Engineer: The target is a DUF4440 domain-containing protein: MKDAWDRGDATAYAECFSPDAVYVIFVGTTYIGRRDITECHEALFAKFAKGTTMFLTVLDMRFHGPDTATVLTSGDAAKRAPRPGRGKVQTYTFHRGTDGWTCVSFQNTKRNVLMERTSFLFDRRFRPILQRAI
The starting nanobody, numbered sequentially like the target, is: DVQLVESGGGLVQAGGSLRLSCAASGFTFSRTLMYWGRQAPGKGREWVSGIDPSNDNPAYASSVKGRFTISRDNAKNTLYLQMNNLKPEDTALYYCARFVISGPVAYDYWGQGTQVTVSS

Folding the sequences together gives this model.
Amino acid sequence: MKDAWDRGDATAYAECFSPDAVYVIFVGTTYIGRRDITECHEALFAKFAKGTTMFLTVLDMRFHGPDTATVLTSGDAAKRAPRPGRGKVQTYTFHRGTDGWTCVSFQNTKRNVLMERTSFLFDRRFRPILQRAI
Amino acid sequence: DVQLVESGGGLVQAGGSLRLSCAASGFTFSRTLMYWGRQAPGKGREWVSGIDPSNDNPAYASSVKGRFTISRDNAKNTLYLQMNNLKPEDTALYYCARFVISGPVAYDYWGQGTQVTVSS
């Protein structure tokens, strides 16, 4: 629930995830399960995410059969809306059980625009296919 | 005001065809993961077919693959289900649904449905 982040409710936020969900933050730390997700977000909301709102744009969604969906987003938690194309990129994997959808896997990646541009100059095959012909 | 309004159901003989429509409003239809589900009397809801917004890639339940075709028209905010070679076991209330996400939260929003009855 986006509202749980905005009000700093770590328990409500973690309940969006399955009991054994995998949660990877942008620096690479991996949390497994609701307790880990709750405790790290209690710490985060206490100091670093205080007063932030989650600003996300959906870039892609896909079904993988009736009970699995993947979602790609861009954005960040910030005090004001970030400029498009900046910030972080997220993947979510959702699974539908008897009680509805839960997030079973989350990965957040911080963009390094300089390294990305440099890699494209090094070898054009690093440029995503949709960007190559344009 | 999100609305999903299904139409095109009815009574048809086995082997026949129907085309269902779902008129959508109140959200950005072209960027939303949409699907059809059905519920037969006394049974749970069954996912029938979905369509990805970014490339219109369809997916089908095995029970309908090869017989049903999902499509969308973003200009008309309308989702379609072409149902061919209908069988009595296809009898159900058919509903369209919107996959809703907000960060890590996901849920289904569905319409009232349209009845499809397939007679022998």

Analyst: Every structure and binding effect discussed here is computed, not measured.

Engineer: Does D52→L, in CDR2, undermine what the starting design does well?

Analyst: Yes, predicted binding weakens. The binder's D52 grazes target M61 and R62, and the leucine variant cannot be placed reliably. An acid plausibly suits that arginine's neighborhood better, and D52 stays.

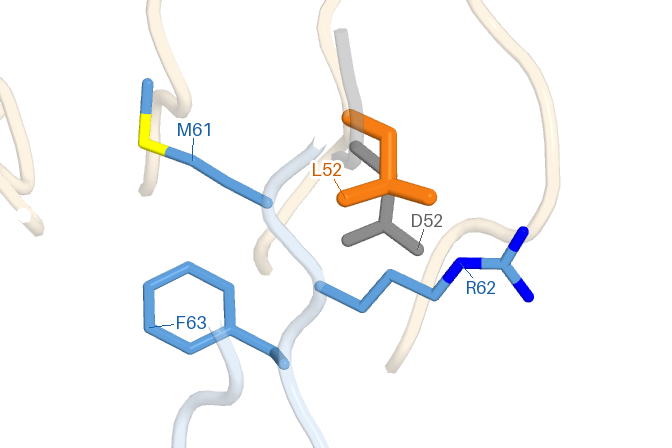
D52→L overlaid on the earlier pose, with the old side chain gray, the new one orange, and target M61, R62 and F63 blue. Dashes in these pictures mark polar contacts in a single prediction; the text goes by what most predictions agree on, which may be fewer bonds.

Engineer: What happens to binding with S102→Q, in CDR3?

Analyst: It is predicted to stay put. Either side chain only brushes target M1 and K2, and a new contact between binder I101 and target M61 brings no clear gain. Serine remains.

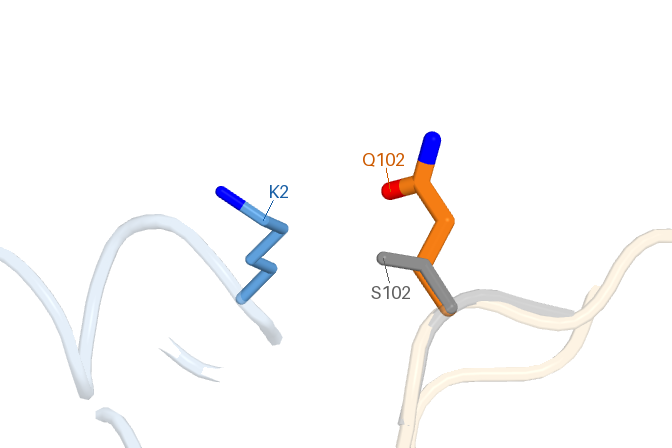
S102→Q beside target K2.

Engineer: After R31→M in CDR1 and P104→Q in CDR3, does the nanobody bind more or less avidly?

Analyst: Apparently neither, by prediction. Methionine, like arginine, only skims the target around M61. Glutamine keeps proline's contacts with target Y13, F17 and Y92, trades C16 for M54, and hydrogen-bonds to Y92. That may be an even exchange, and neither mutation is kept.

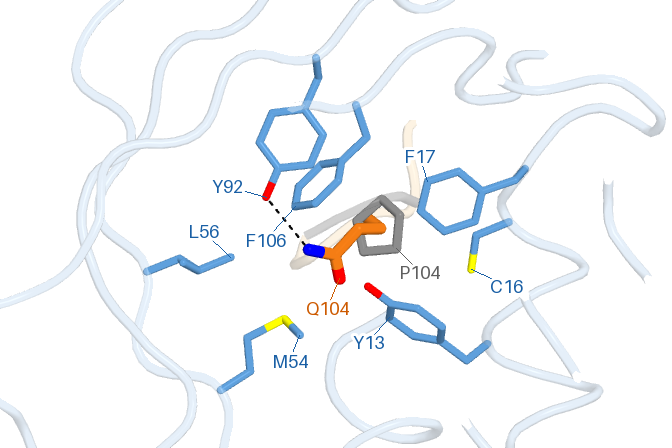
P104→Q among target Y13, C16, F17, M54 and Y92.

Engineer: What consequence do L33→V in CDR1 and G50→V in CDR2 have?

Analyst: Predicted binding becomes far weaker, so both are dropped. Binder L33 rests against target M61, R62 and F63, with G50 just reaching F63, whereas the variant has no dependable placement. Valine may be too short at 33 or too bulky at 50, but this trial cannot separate them.

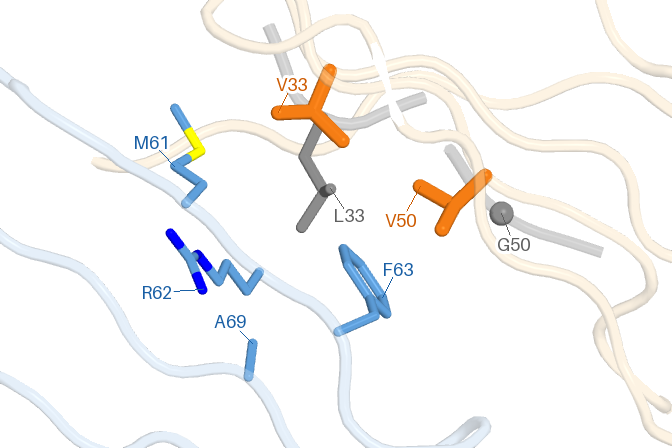
L33→V and G50→V near target M61, R62, F63 and A69.

Engineer: What's the verdict on L33→N alone?

Analyst: Unfavorable: weaker predicted binding, with the bound arrangement uncertain. A polar amide probably replaces leucine poorly against the target's greasy M61 and F63. Leucine stays.

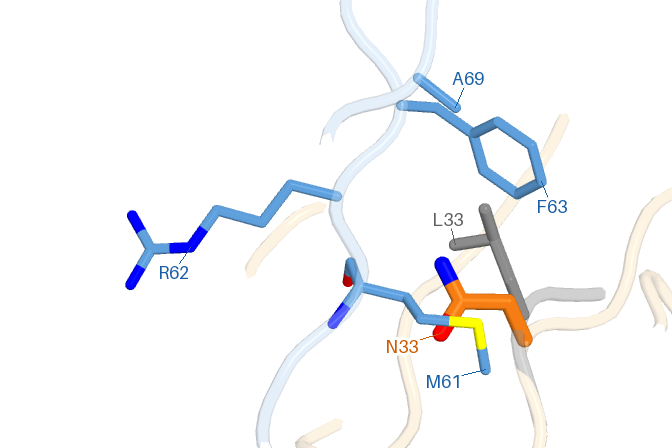
L33→N near target M61, R62, F63 and A69.

Engineer: Does Y35→N, in CDR1, make the binder less effective?

Analyst: No, it is modelled as equally effective. Asparagine still meets target F63 but loses tyrosine's hydrogen bond to target R96, suggesting that bond is dispensable. The starting design remains the current lead.

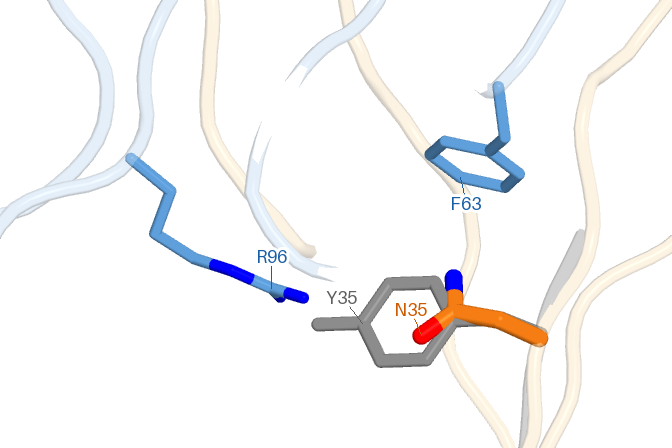
Y35→N beside target F63 and R96.

Engineer: Does V105→A, in CDR3, undermine the current lead?

Analyst: No, it builds on it, with stronger predicted binding, and is carried forward. Valine contacts target M1 and C16, while alanine here contacts only M1. A smaller side chain may let the loop settle more comfortably, though the contacts alone don't explain the gain.

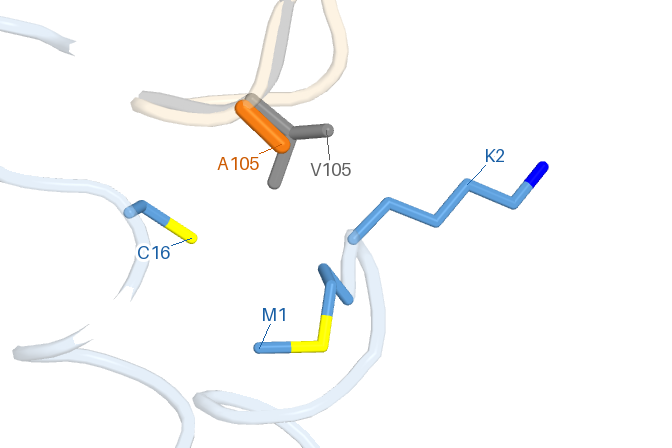
V105→A beside target M1, K2 and C16.

Engineer: What happens if S102→D is added in CDR3?

Analyst: Computed binding holds level. Serine hardly reaches target K2, whereas aspartate lies against target M1 and K2 and hydrogen-bonds to their backbone. The cost of taking water away from the acid may offset those bonds. It isn't adopted.

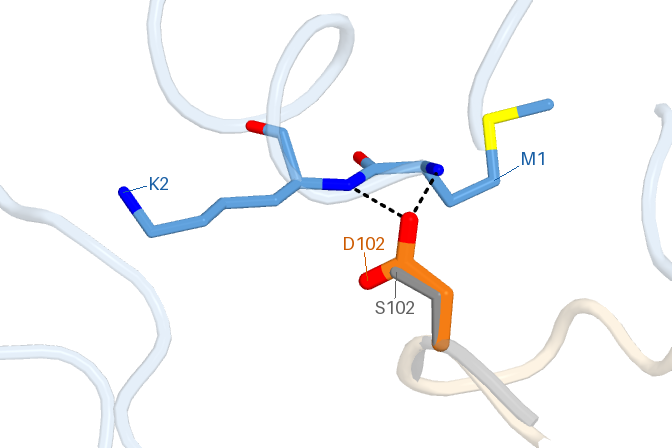
S102→D beside target M1 and K2.

Engineer: After T32→S in CDR1 and Y107→H in CDR3, is binding more or less avid?

Analyst: More avid, the predictions suggest, and both join the current lead. Serine gains a faint touch on target M61 where threonine has no stable contact, and histidine gives up tyrosine's glancing contact with target W101. These small shifts don't explain the gain, and neither mutation can be credited alone.

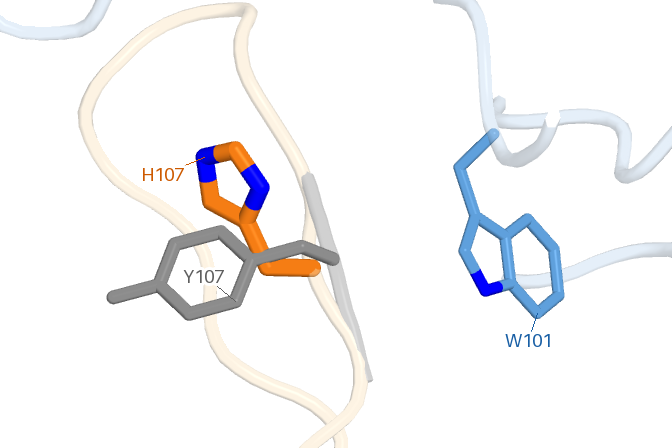
Y107→H near target W101.

Engineer: What follows from R31→I with L33→F, both in CDR1?

Analyst: Predicted binding becomes much weaker, and neither is kept. Isoleucine loses arginine's light contacts with target V58 and M61, while phenylalanine holds target M61 and F63 but loses R62. Binder F99 gains target M61 and F63. However, binder D52 leaves target R62 and sits near the like-charged target D60, which loses its hydrogen bond to binder S54. The larger ring may displace CDR2, though its effect isn't isolated.

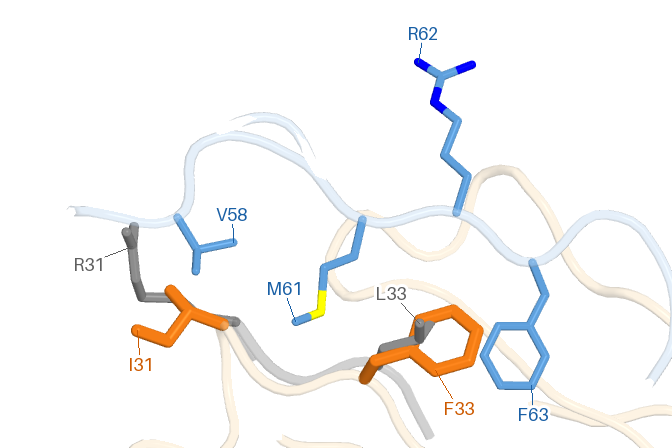
L33→F and R31→I with target V58, M61, R62 and F63.

Engineer: What's the verdict on Y35→F in CDR1 with A106→V in CDR3?

Analyst: Strongly unfavorable: far weaker predicted binding, so both are discarded. In the current lead, Y35 leans on target F63, and A106 nestles against target F94 and W101. The variant finds no convincing fit. Since position 35 tolerates asparagine in an earlier trial, crowding by the branched valine seems likelier, but that is unproven.

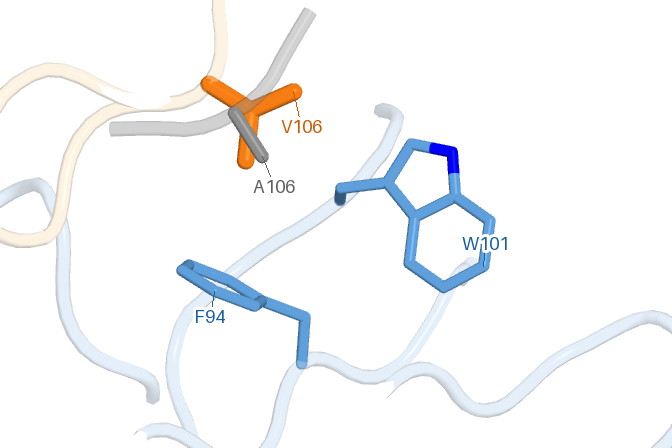
A106→V beside target F94 and W101.

Engineer: Does I101→F, in CDR3, render the binder less effective?

Analyst: No, more effective by prediction, and it enters the current lead. Phenylalanine retains isoleucine's contacts with target V58, V71 and F94 and extends to L56, T73 and Y92. The ring appears to cover this largely hydrophobic face of the strands more fully. Binder F99 also picks up target M61 and V71, and binder D108 settles against target W101.

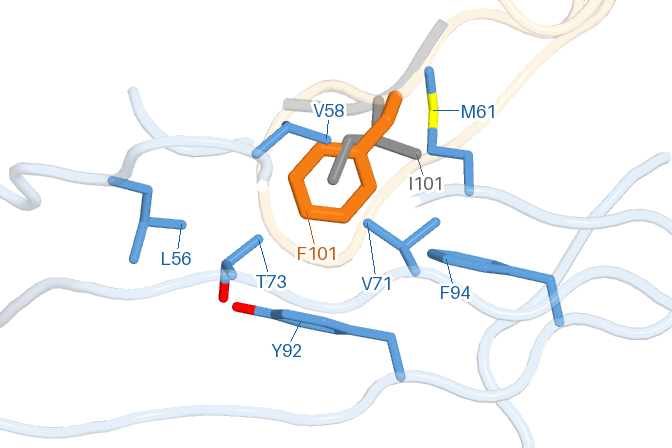
I101→F among target L56, V58, V71, T73, Y92 and F94.

Engineer: On this new background, does S102→D undermine anything?

Analyst: No, predicted binding keeps pace. Here aspartate, like serine, merely skirts target M1 and K2, so its earlier backbone bonds seem easily lost. Serine stays.

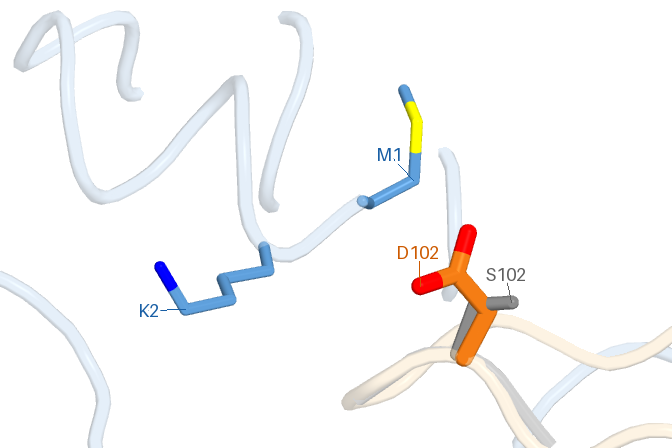
S102→D with target M1 and K2.

Engineer: What happens to binding with N55→G, in CDR2?

Analyst: It is expected to stay about the same. Asparagine's slight contact with target R62 disappears. Binder D52 loses its hold on target R62 and the F63 backbone and approaches the acidic target D60, whose bond to binder S54 also goes. Perhaps in compensation, binder N57 hydrogen-bonds to target R62 and binder F99 meets target F63. The mutation isn't retained.

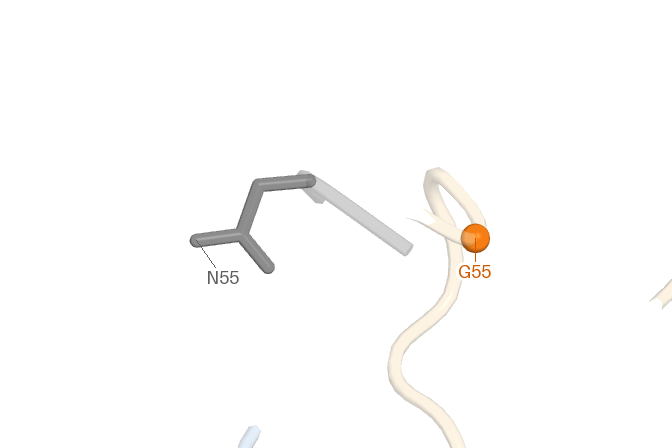
N55→G, with the earlier binder overlaid on the new pose and no target residue close enough to draw.

Engineer: After R31→I alone, in CDR1, is binding more or less avid?

Analyst: Neither; modelled binding looks unchanged, and arginine stays. Arginine brushes target V58 and M61, and isoleucine just M61. This points to L33→F as the likely problem in the earlier pair, although the background now differs.

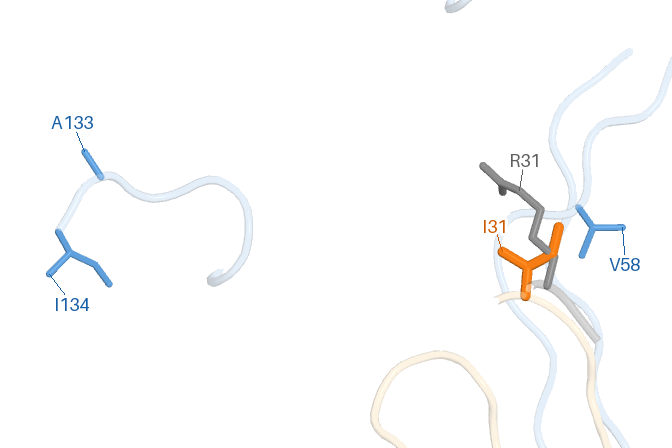
R31→I with target V58, A133 and I134.

Engineer: What consequence does S30→D, in CDR1, have?

Analyst: None is predicted. Neither side chain makes lasting contact with the target, which probably explains why the added charge matters little. The current lead stands.

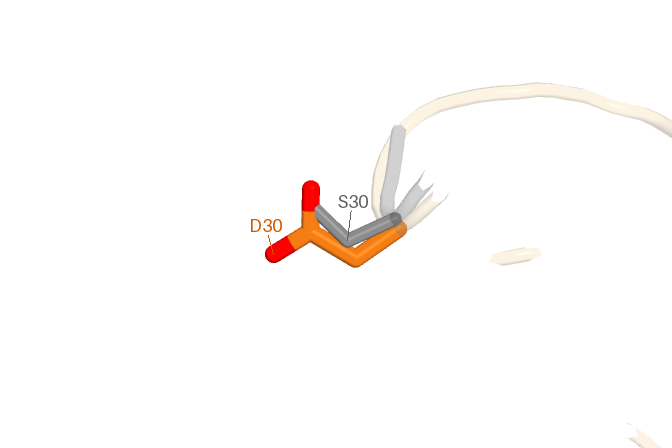
S30→D, with no target residue near enough to show.

Engineer: What's the verdict on L33→K, in CDR1?

Analyst: Unfavorable: far weaker predicted binding, so leucine stays. Lysine still lies along target M61, R62 and F63 and even hydrogen-bonds to the M61 backbone. But binder Y35 loses its bond to target R96, and binder D52 loses target R62 and the F63 backbone. Placing a charge in this hydrophobic patch probably costs more than the new bond returns.

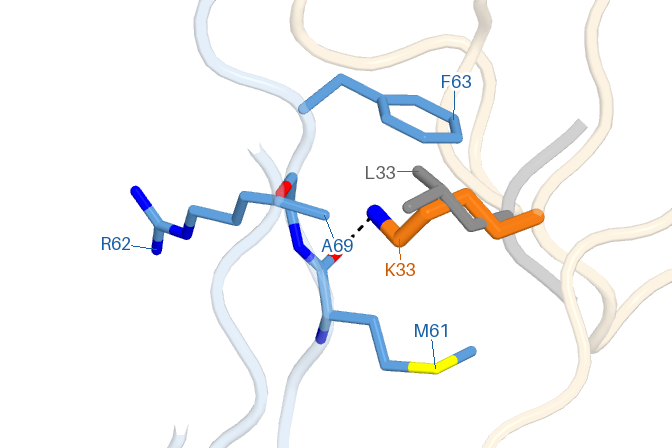
L33→K near target M61, R62, F63 and A69.

Engineer: Which design comes out best overall?

Analyst: The one carrying T32→S, I101→F, V105→A and Y107→H. It is predicted to bind far better than the start, with a confidently modelled interface. Its sequence is: DVQLVESGGGLVQAGGSLRLSCAASGFTFSRSLMYWGRQAPGKGREWVSGIDPSNDNPAYASSVKGRFTISRDNAKNTLYLQMNNLKPEDTALYYCARFVFSGPAAHDYWGQGTQVTVSS

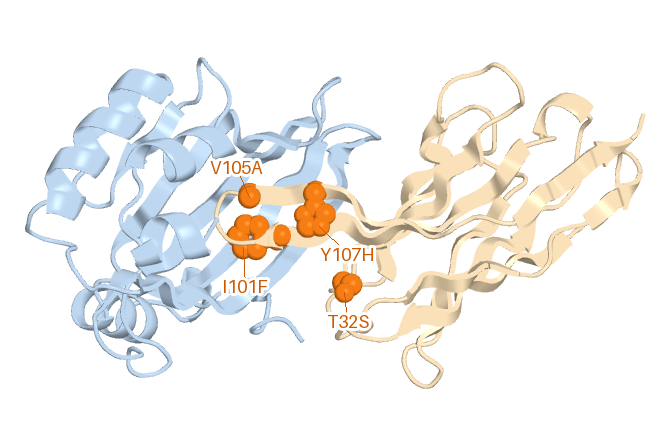
The final complex, with the target pale blue, the binder pale orange and the side chains that differ from the start as orange spheres.

Engineer: So what does this target want from a binder?

Analyst: The predictions favor hydrophobic coverage of its strands. In CDR3, that means aromatic F99 and F101 over the target surface around V71 and F94, with small alanines at 105 and probably 106. Binder P104 meets target Y13, C16 and F17, though glutamine seems acceptable there, and binder D108 forms a salt bridge with target R96.

Along target D60 to F63, they favor leucine at binder position 33 and aspartate over leucine at 52, supported by binder Y35, W47, P53 and S54. Binder S32 and H107 are favored as a pair, for unclear reasons, while the mutations tried at 30, 31, 55 and 102 offer no gain.

The predictions argue against asparagine or lysine at binder position 33. Less certainly, because those mutations come in pairs, they also disfavor valine or phenylalanine there and extra bulk at 50 or 106.